# Designing a minibinder for a bacterial DUF6916 domain-containing protein

Target sequence: MNRLPPMSATSFPPPDFELDDALYARALTWSDAQALAQQTVSFFMAEGEHTIGIDMQVLGATQTSIDTPGMLQFSLVFRGPRQPQLSQRTYRVRHAQLGDYAIFITPIAQSAGHVDYEACFSHAV

Starting binder: MTFTIYIKEKDDRFYIIVKDEDGNLLALASPSRVGKENGIEVVVLDEDGKVYIVEIDYTIEDDEITFTATPKTEGMTVTIIQQ

The two are predicted to dock like this:
């Protein structure tokens, strides 16, 4: 009398807002930052049991001074809608051609029509 | 793996430097303090590409800022040096 064992619990793919080590390990290089400037990206988050995406305009990429030998440091500024306002934390961020990154942001400026957020990056050269 | 984090606040900006035990620079950040809350996340990669995450928190008492660092990745030891 042969019976198959019950199926093990299945794993599901993570939701689009999920952050994992492979995503954290993906470098956002200075070249990537320059390519993202003036383009649109989507920030993903949970809203209840759903995933929502918030479109952000990448306003620009700013490289820091050269006084840090062996390490390149730069920042990106994102401009988003007044509502919803995003919190300070790491988000899954998607660009249509470059794919996904894990990006930690902080709101840095607010005006009547938008909110601006800063992200900082470094990598060894 | 053991990390040393050098951190200070100056002119509304945090300056964060992460080094290994041999003094090699692993990560550098100078985020604006504007809008920052506790739970600042710093991601560090070792030579093998393994991801380490540390959380930076701060408190302000009697006009003094004190930073703390909490390792979020297994196998991680963190020492903070406030400058």
């Amino acid at each position: 009398m042969n019976r198959l064992p019950p199926m093990s619990a299945t794993s599901f793919p993570p939701p689009d807002f999920e952050l994992d080590d492979a995503l954290y390990a993906r470098a956002l290089t200075w070249s990537d930052a320059q390519a993202l400037a003036q383009q649109t990206v989507s920030f993903f988050m949970a809203e209840g049991e759903h995933t929502i995406g918030i479109d952000m305009q990448v306003l620009g990429a700013t490289q820091t001074s050269i006084d840090t030998p062996g390490m390149l440091q730069f920042s990106l500024v994102f401009r988003g809608p007044r509502q919803p306002q995003l919190s300070q934390r790491t988000y899954r961020v998607r660009h249509a051609q470059l794919g996904d990154y894990a990006i930690f942001i902080t709101p840095i400026a607010q005006s009547a029509g938008h909110v601006d957020y800063e992200a900082c990056f470094s990598h060894a050269v | 793996m053991t990390f040393t984090i050098y951190i200070k606040e100056k002119d509304d900006r945090f300056y964060i430097i992460v080094k290994d035990e041999d003094g090699n620079l692993l990560a550098l950040a100078s985020p604006s303090r504007v809008g920052k809350e506790n739970g600042i996340e710093v991601v560090v990669l070792d030579e093998d590409g393994k991801v380490y995450i540390v959380e930076i928190d701060y408190t302000i008492e009697d006009d003094e800022i004190t930073f703390t660092a909490t390792p979020k990745t297994e196998g991680m030891t963190v020492t903070i040096i406030q400058q």

All structures here are computed rather than measured, as is every verdict on whether a mutation strengthens, weakens or preserves binding.

## The binder's strands and connecting loops

What does histidine in place of Val51 do on the binder's fifth strand?

Prediction: Computed affinity falls, so the starting design remains the baseline. Valine rests against the target's helical Asp21, Tyr24 and Ala25. Histidine loses Ala25, perhaps because its larger, polar ring fits less snugly.

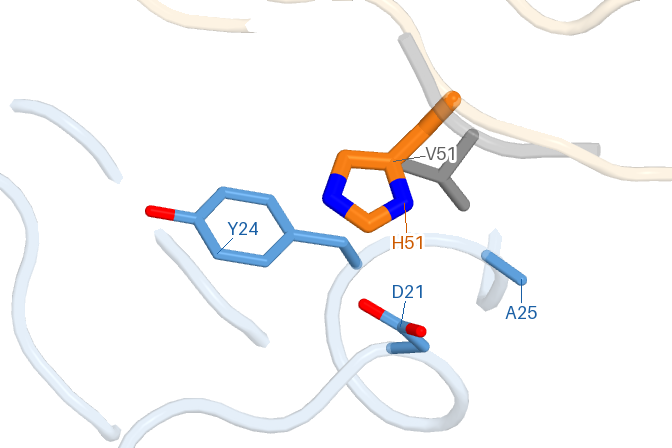
Histidine (orange) in place of Val51 (gray), with target Asp21, Tyr24 and Ala25 (blue). Dashes in these pictures mark polar contacts in a single prediction; the discussion ignores those that don't recur across predictions.

What if the binder takes asparagine in place of Leu28, proline in place of Lys36 and valine in place of Gly39?

Prediction: The set is expected to be harmful. The binder shifts, position 28 stops packing against target Thr68, Met71 and Gln73, and proline gives up lysine's salt bridge to target Glu118. Either loss could matter.

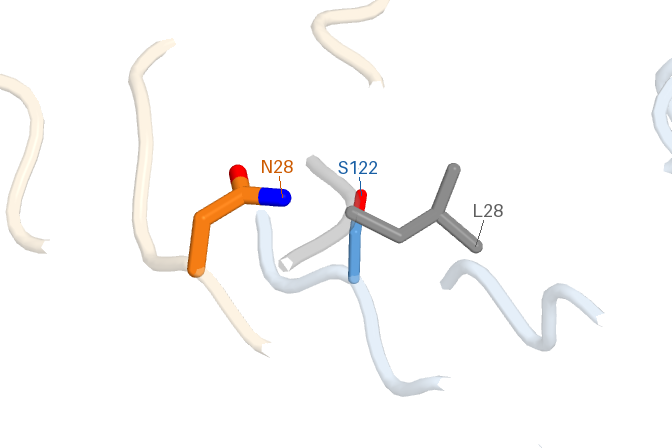
Asparagine in place of Leu28 near target Ser122, with the old binder laid onto the new pose.

How does isoleucine in place of Leu25 fare in a binder loop?

Prediction: Modelled affinity rises, and this variant becomes the baseline. Leucine lies against target Met71, whereas isoleucine only grazes target Thr68. The contacts do not explain the gain.

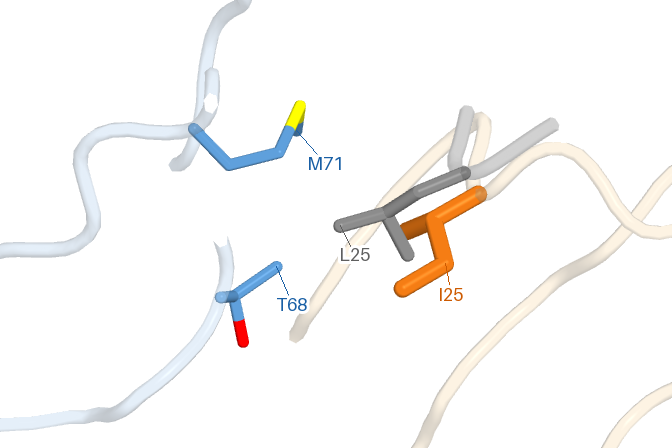
Isoleucine in place of Leu25, with target Thr68 and Met71.

What follows from alanine in place of the binder's Arg13, arginine in place of Asn38 and glutamine in place of Ile40?

Prediction: Expected affinity falls sharply, and no reliable complex emerges. In the baseline, these residues respectively pair with target Glu118, hydrogen-bond to target Gln88 and lean on target Phe104. Their effects cannot be separated here.

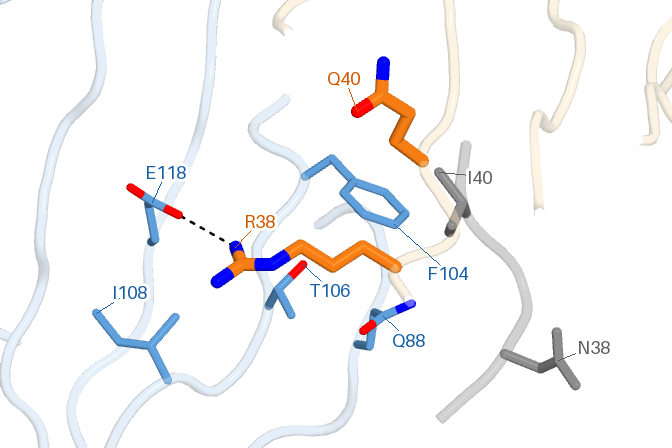
Glutamine in place of Ile40 and arginine in place of Asn38, with target residues including Gln88 and Phe104.

What about tryptophan in place of Leu26, on the binder's third strand?

Prediction: It is predicted to be very harmful. Neither residue keeps steady contact with the target, yet the binder moves, so the bulky ring may act indirectly.

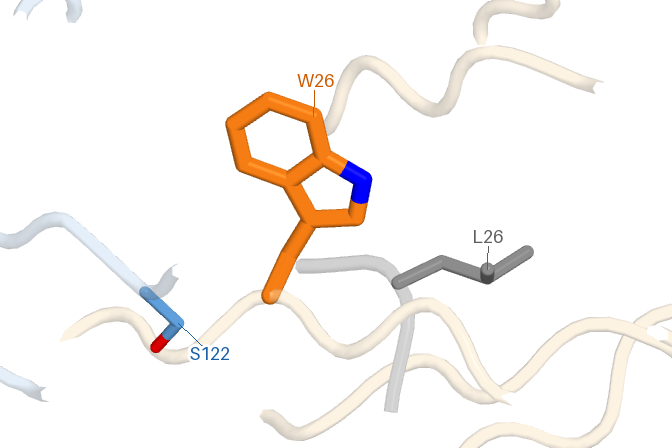
Tryptophan in place of Leu26, with target Ser122 and the old binder laid onto the new pose.

How does the binder respond to valine in place of Leu28, methionine in place of Val34 and histidine in place of Ile40?

Prediction: The combination is predicted to be helpful, and all three join the baseline. Valine keeps target Gln73 and a backbone hydrogen bond to target Ser122, but releases target Thr68 and Met71. Methionine only brushes target Pro107 and Ile108, while histidine stays against target Phe104. Elsewhere, binder Lys8, Lys10 and Arg13 gain contacts with target Ile66, Ser65 and Thr64. Shortening residue 28 may let them settle there, though no variant isolates that effect.

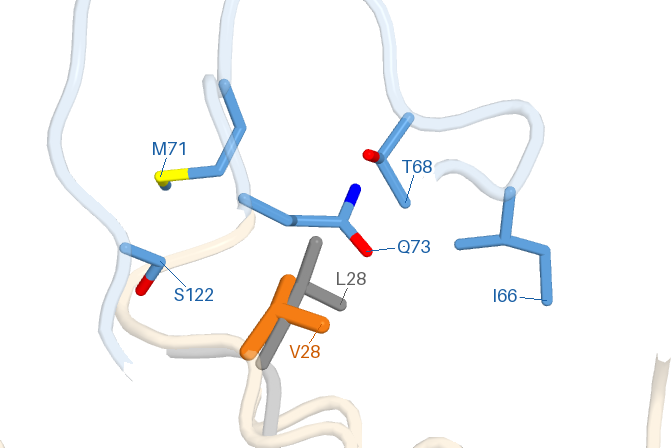
Valine in place of Leu28, with target Ile66, Thr68, Met71, Gln73 and Ser122.

## Around the target's Ser65 loop and Glu118 strand

What does methionine in place of Lys10 do on the binder's first strand?

Prediction: Computed affinity drops. A hydrogen bond to the backbone of target Ser65 gives way to packing against target Ile66, and binder Tyr15 also loses its bond to that backbone. Nonpolar contact seems a poor substitute.

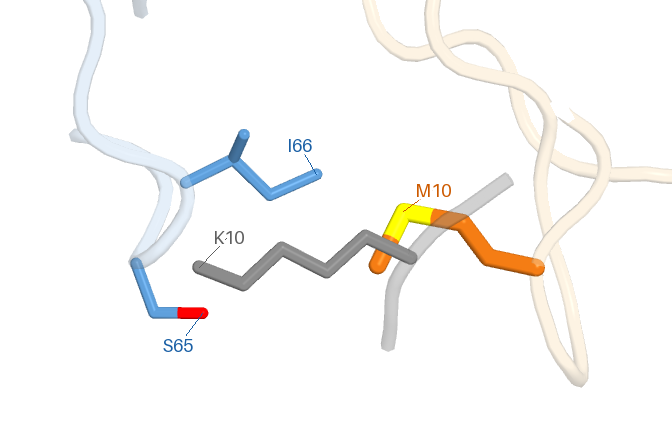
Methionine in place of Lys10, with target Ser65 and Ile66.

What if the binder carries tyrosine in place of Ser32, phenylalanine in place of Met34 and isoleucine in place of Leu45?

Prediction: A large loss of affinity is expected. Tyrosine lies against target Ile108 and Glu118 but forfeits serine's hydrogen bonds to the latter, one plausible cause. Phenylalanine finds no lasting partner, and isoleucine preserves the contact with target Ala25.

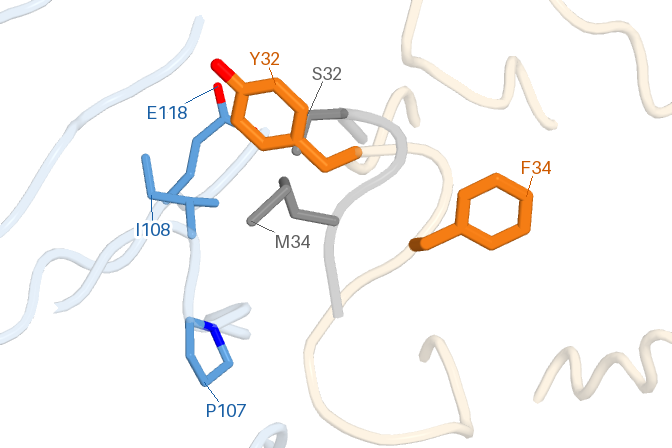
Tyrosine in place of Ser32 and phenylalanine in place of Met34, with target Pro107, Ile108 and Glu118.

And asparagine in place of Pro31, in the same binder loop?

Prediction: This is predicted to be harmful. Proline only skims target Glu118 and Cys120, while asparagine hydrogen-bonds to target Thr106. However, binder Arg13 and Tyr15 let go of target Thr64 and Ser65, suggesting that proline's rigidity helps position the binder.

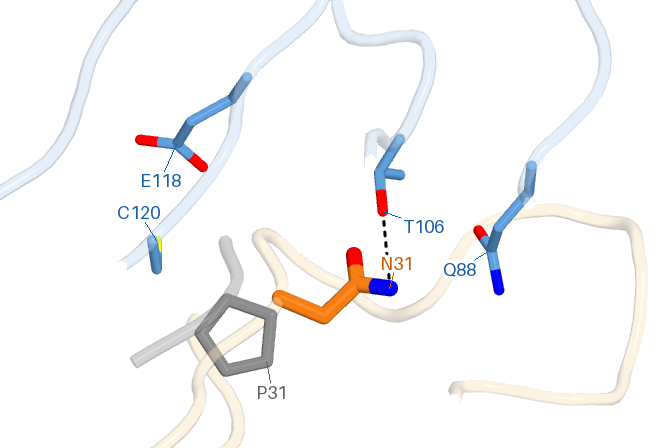
Asparagine in place of Pro31, with target Gln88, Thr106, Glu118 and Cys120.

What comes of alanine in place of Val28, on the binder's third strand?

Prediction: Modelled affinity falls. Alanine retains the contacts with target Gln73 and Ser122, but binder Lys8 and Lys10 lose target Ile66 and Ser65. A methyl group may be too small to support that arrangement.

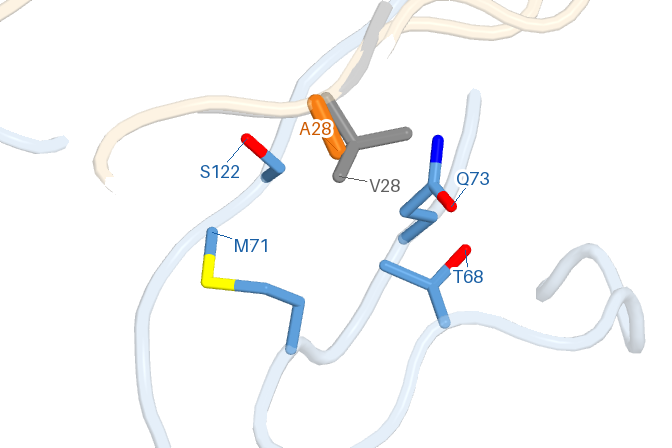
Alanine in place of Val28, with target Thr68, Met71, Gln73 and Ser122.

How does leucine in place of Tyr15 fare on the binder's second strand?

Prediction: The mutation is expected to be very harmful. Tyrosine covers target Ser65 and Ile66 and hydrogen-bonds to the serine's backbone. Leucine keeps only Ile66, so the ring's reach and its hydroxyl probably matter.

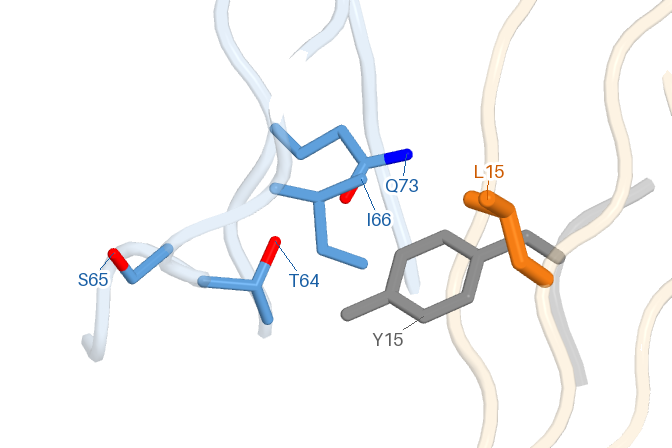
Leucine in place of Tyr15, with target Thr64, Ser65, Ile66 and Gln73.

What does arginine in place of the binder's loop residue Met34 bring?

Prediction: Computed affinity declines. Where methionine makes only glancing contact, arginine rests on target Ile108 and forms a salt bridge with target Glu118. These added contacts leave the decline unexplained.

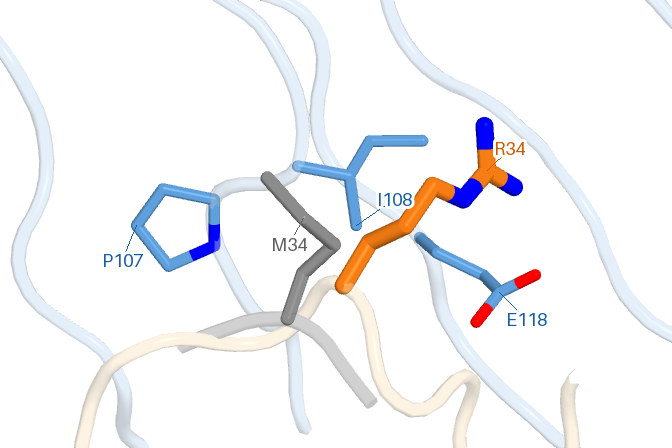
Arginine in place of Met34, with target Pro107, Ile108 and Glu118.

What about valine in place of Arg13, on the binder's second strand?

Prediction: Expected affinity plunges, and the binder cannot be placed with confidence. Arginine lies against target Thr64 and pairs with target Glu118. Short, uncharged valine cannot make that salt bridge, which appears to be an anchor.

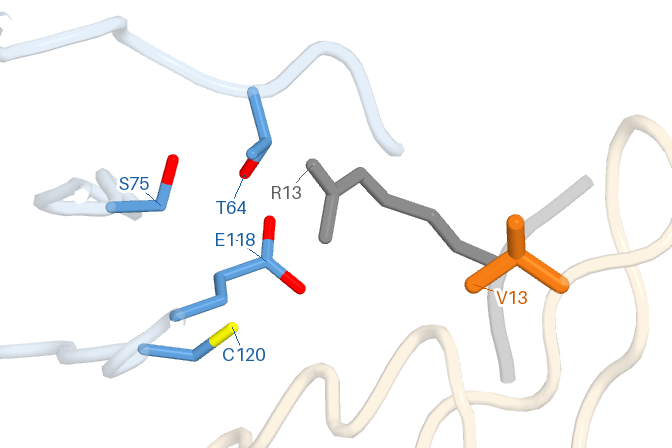
Valine in place of Arg13, with target Thr64, Ser75, Glu118 and Cys120.

## Across the target's loops, helix and sheet

What happens with arginine in place of the binder's Lys10, glutamine in place of Ile25 and tyrosine in place of Glu37?

Prediction: Together they are predicted to be very harmful. Arginine loses the hydrogen bond to target Ser65. Ile25 nestles against target Thr68 and Met71 in this baseline, but glutamine hardly reaches them. Tyrosine, like the glutamate it replaces, makes only light contact. No single mutation can be blamed.

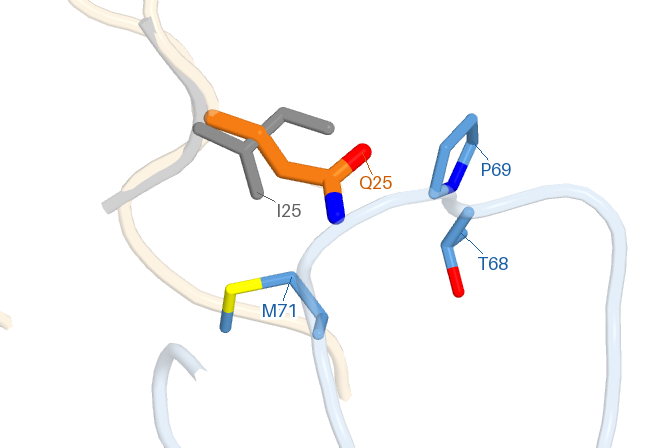
Glutamine in place of Ile25, with target Thr68, Pro69 and Met71.

How does the binder fare with glutamate in place of Tyr15, aspartate in place of Glu41 and arginine in place of Val51?

Prediction: Modelled affinity falls steeply, with no dependable bound structure. At stake are tyrosine's hold on target Ser65, glutamate's hydrogen bonds to target Tyr24 and Thr90, and valine's fit against the target helix. Any could contribute.

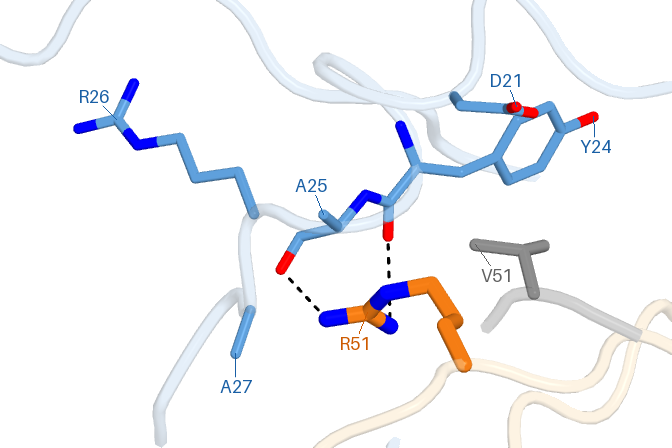
Arginine in place of Val51, with target residues including Asp21, Tyr24 and Ala25.

What of threonine in place of the binder's Met34, leucine in place of Glu41 and asparagine in place of Val51?

Prediction: The set is expected to be very harmful, leaving the binder's placement uncertain. Leucine cannot reproduce glutamate's hydrogen bonds, and polar asparagine may pack poorly against the target helix. Threonine replaces a residue that is scarcely engaged, but its share is unknown.

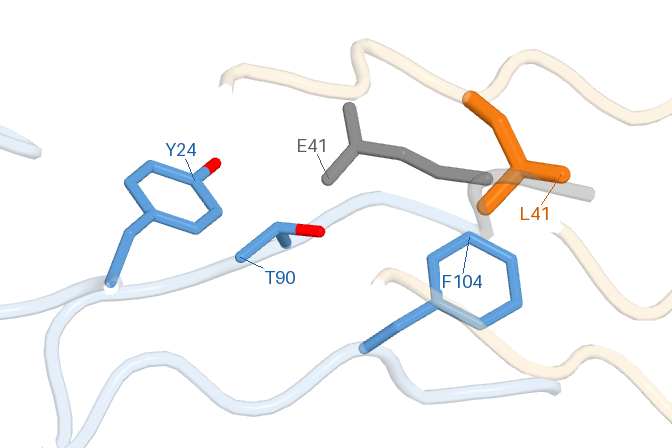
Leucine in place of Glu41, with target Tyr24, Thr90 and Phe104.

What does phenylalanine in place of the binder's Val28 do?

Prediction: Computed affinity falls a long way. The ring keeps target Gln73 and adds target Ile66, but binder Lys8, Lys10 and Arg13 lose their contacts with the target's Thr64 to Ile66 loop. Its bulk may crowd them out.

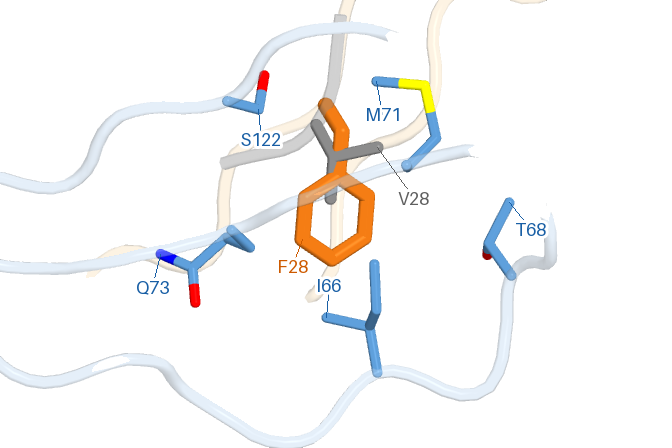
Phenylalanine in place of Val28, with target Ile66, Thr68, Met71, Gln73 and Ser122.

What results from methionine in place of the binder's Val28, aspartate in place of Ser30 and aspartate in place of Glu41?

Prediction: They are predicted to be very harmful, and no trustworthy complex is found. Methionine adds length beside target Gln73, aspartate puts a charge where serine bonds to target Thr64, and the shorter acid at 41 may miss target Tyr24 and Thr90. These possible causes remain entangled.

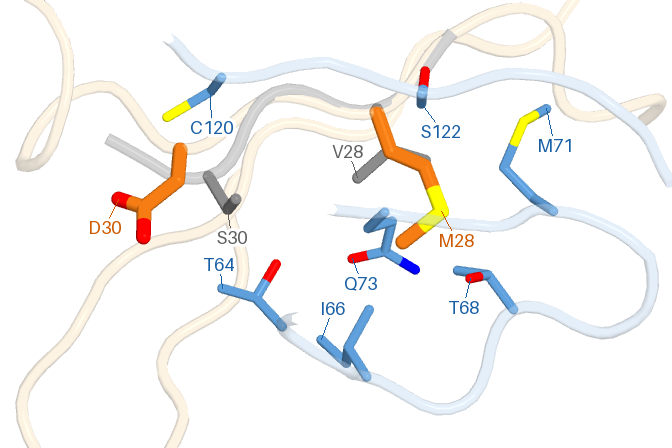
Methionine in place of Val28 and aspartate in place of Ser30, laid onto the earlier design's pose, with target residues including Thr64 and Gln73.

## The whole interface

The best design carries isoleucine in place of Leu25, valine in place of Leu28, methionine in place of Val34 and histidine in place of Ile40. Its predicted affinity is far above that of the start, and its interface is modelled with confidence.

Final binder: MTFTIYIKEKDDRFYIIVKDEDGNILAVASPSRMGKENGHEVVVLDEDGKVYIVEIDYTIEDDEITFTATPKTEGMTVTIIQQ

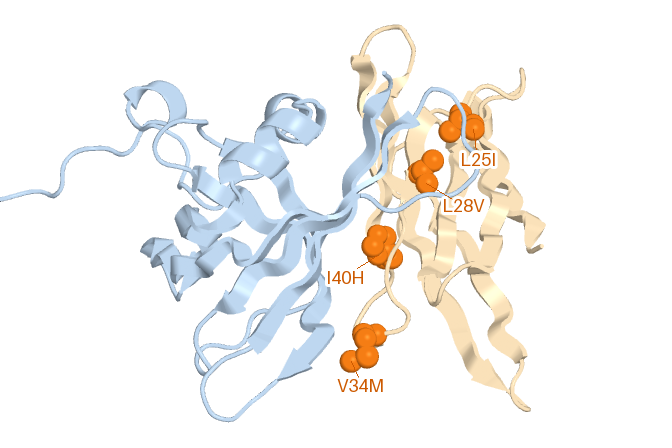
The final complex, with the target pale blue, the binder pale orange and side chains that differ from the start as orange spheres.

The predictions favor a long, positive side chain at binder position 13 for target Glu118, with Tyr15 and Lys10 donating hydrogen bonds to the backbone of target Ser65. Single mutations also support mid-sized valine at 28, compact nonpolar valine at 51 against the target helix, isoleucine at 25 and proline at 31. Binder Ser30, Ser32 and Glu41 supply hydrogen bonds that seem worth keeping, though the evidence comes only from combined mutations.

The predictions argue against bulky rings at binder positions 26 and 28, shrinking 28 to alanine, and arginine at 34. More broadly, they favor keeping the hold on the target's Thr64 to Ile66 loop over trading it for new contacts.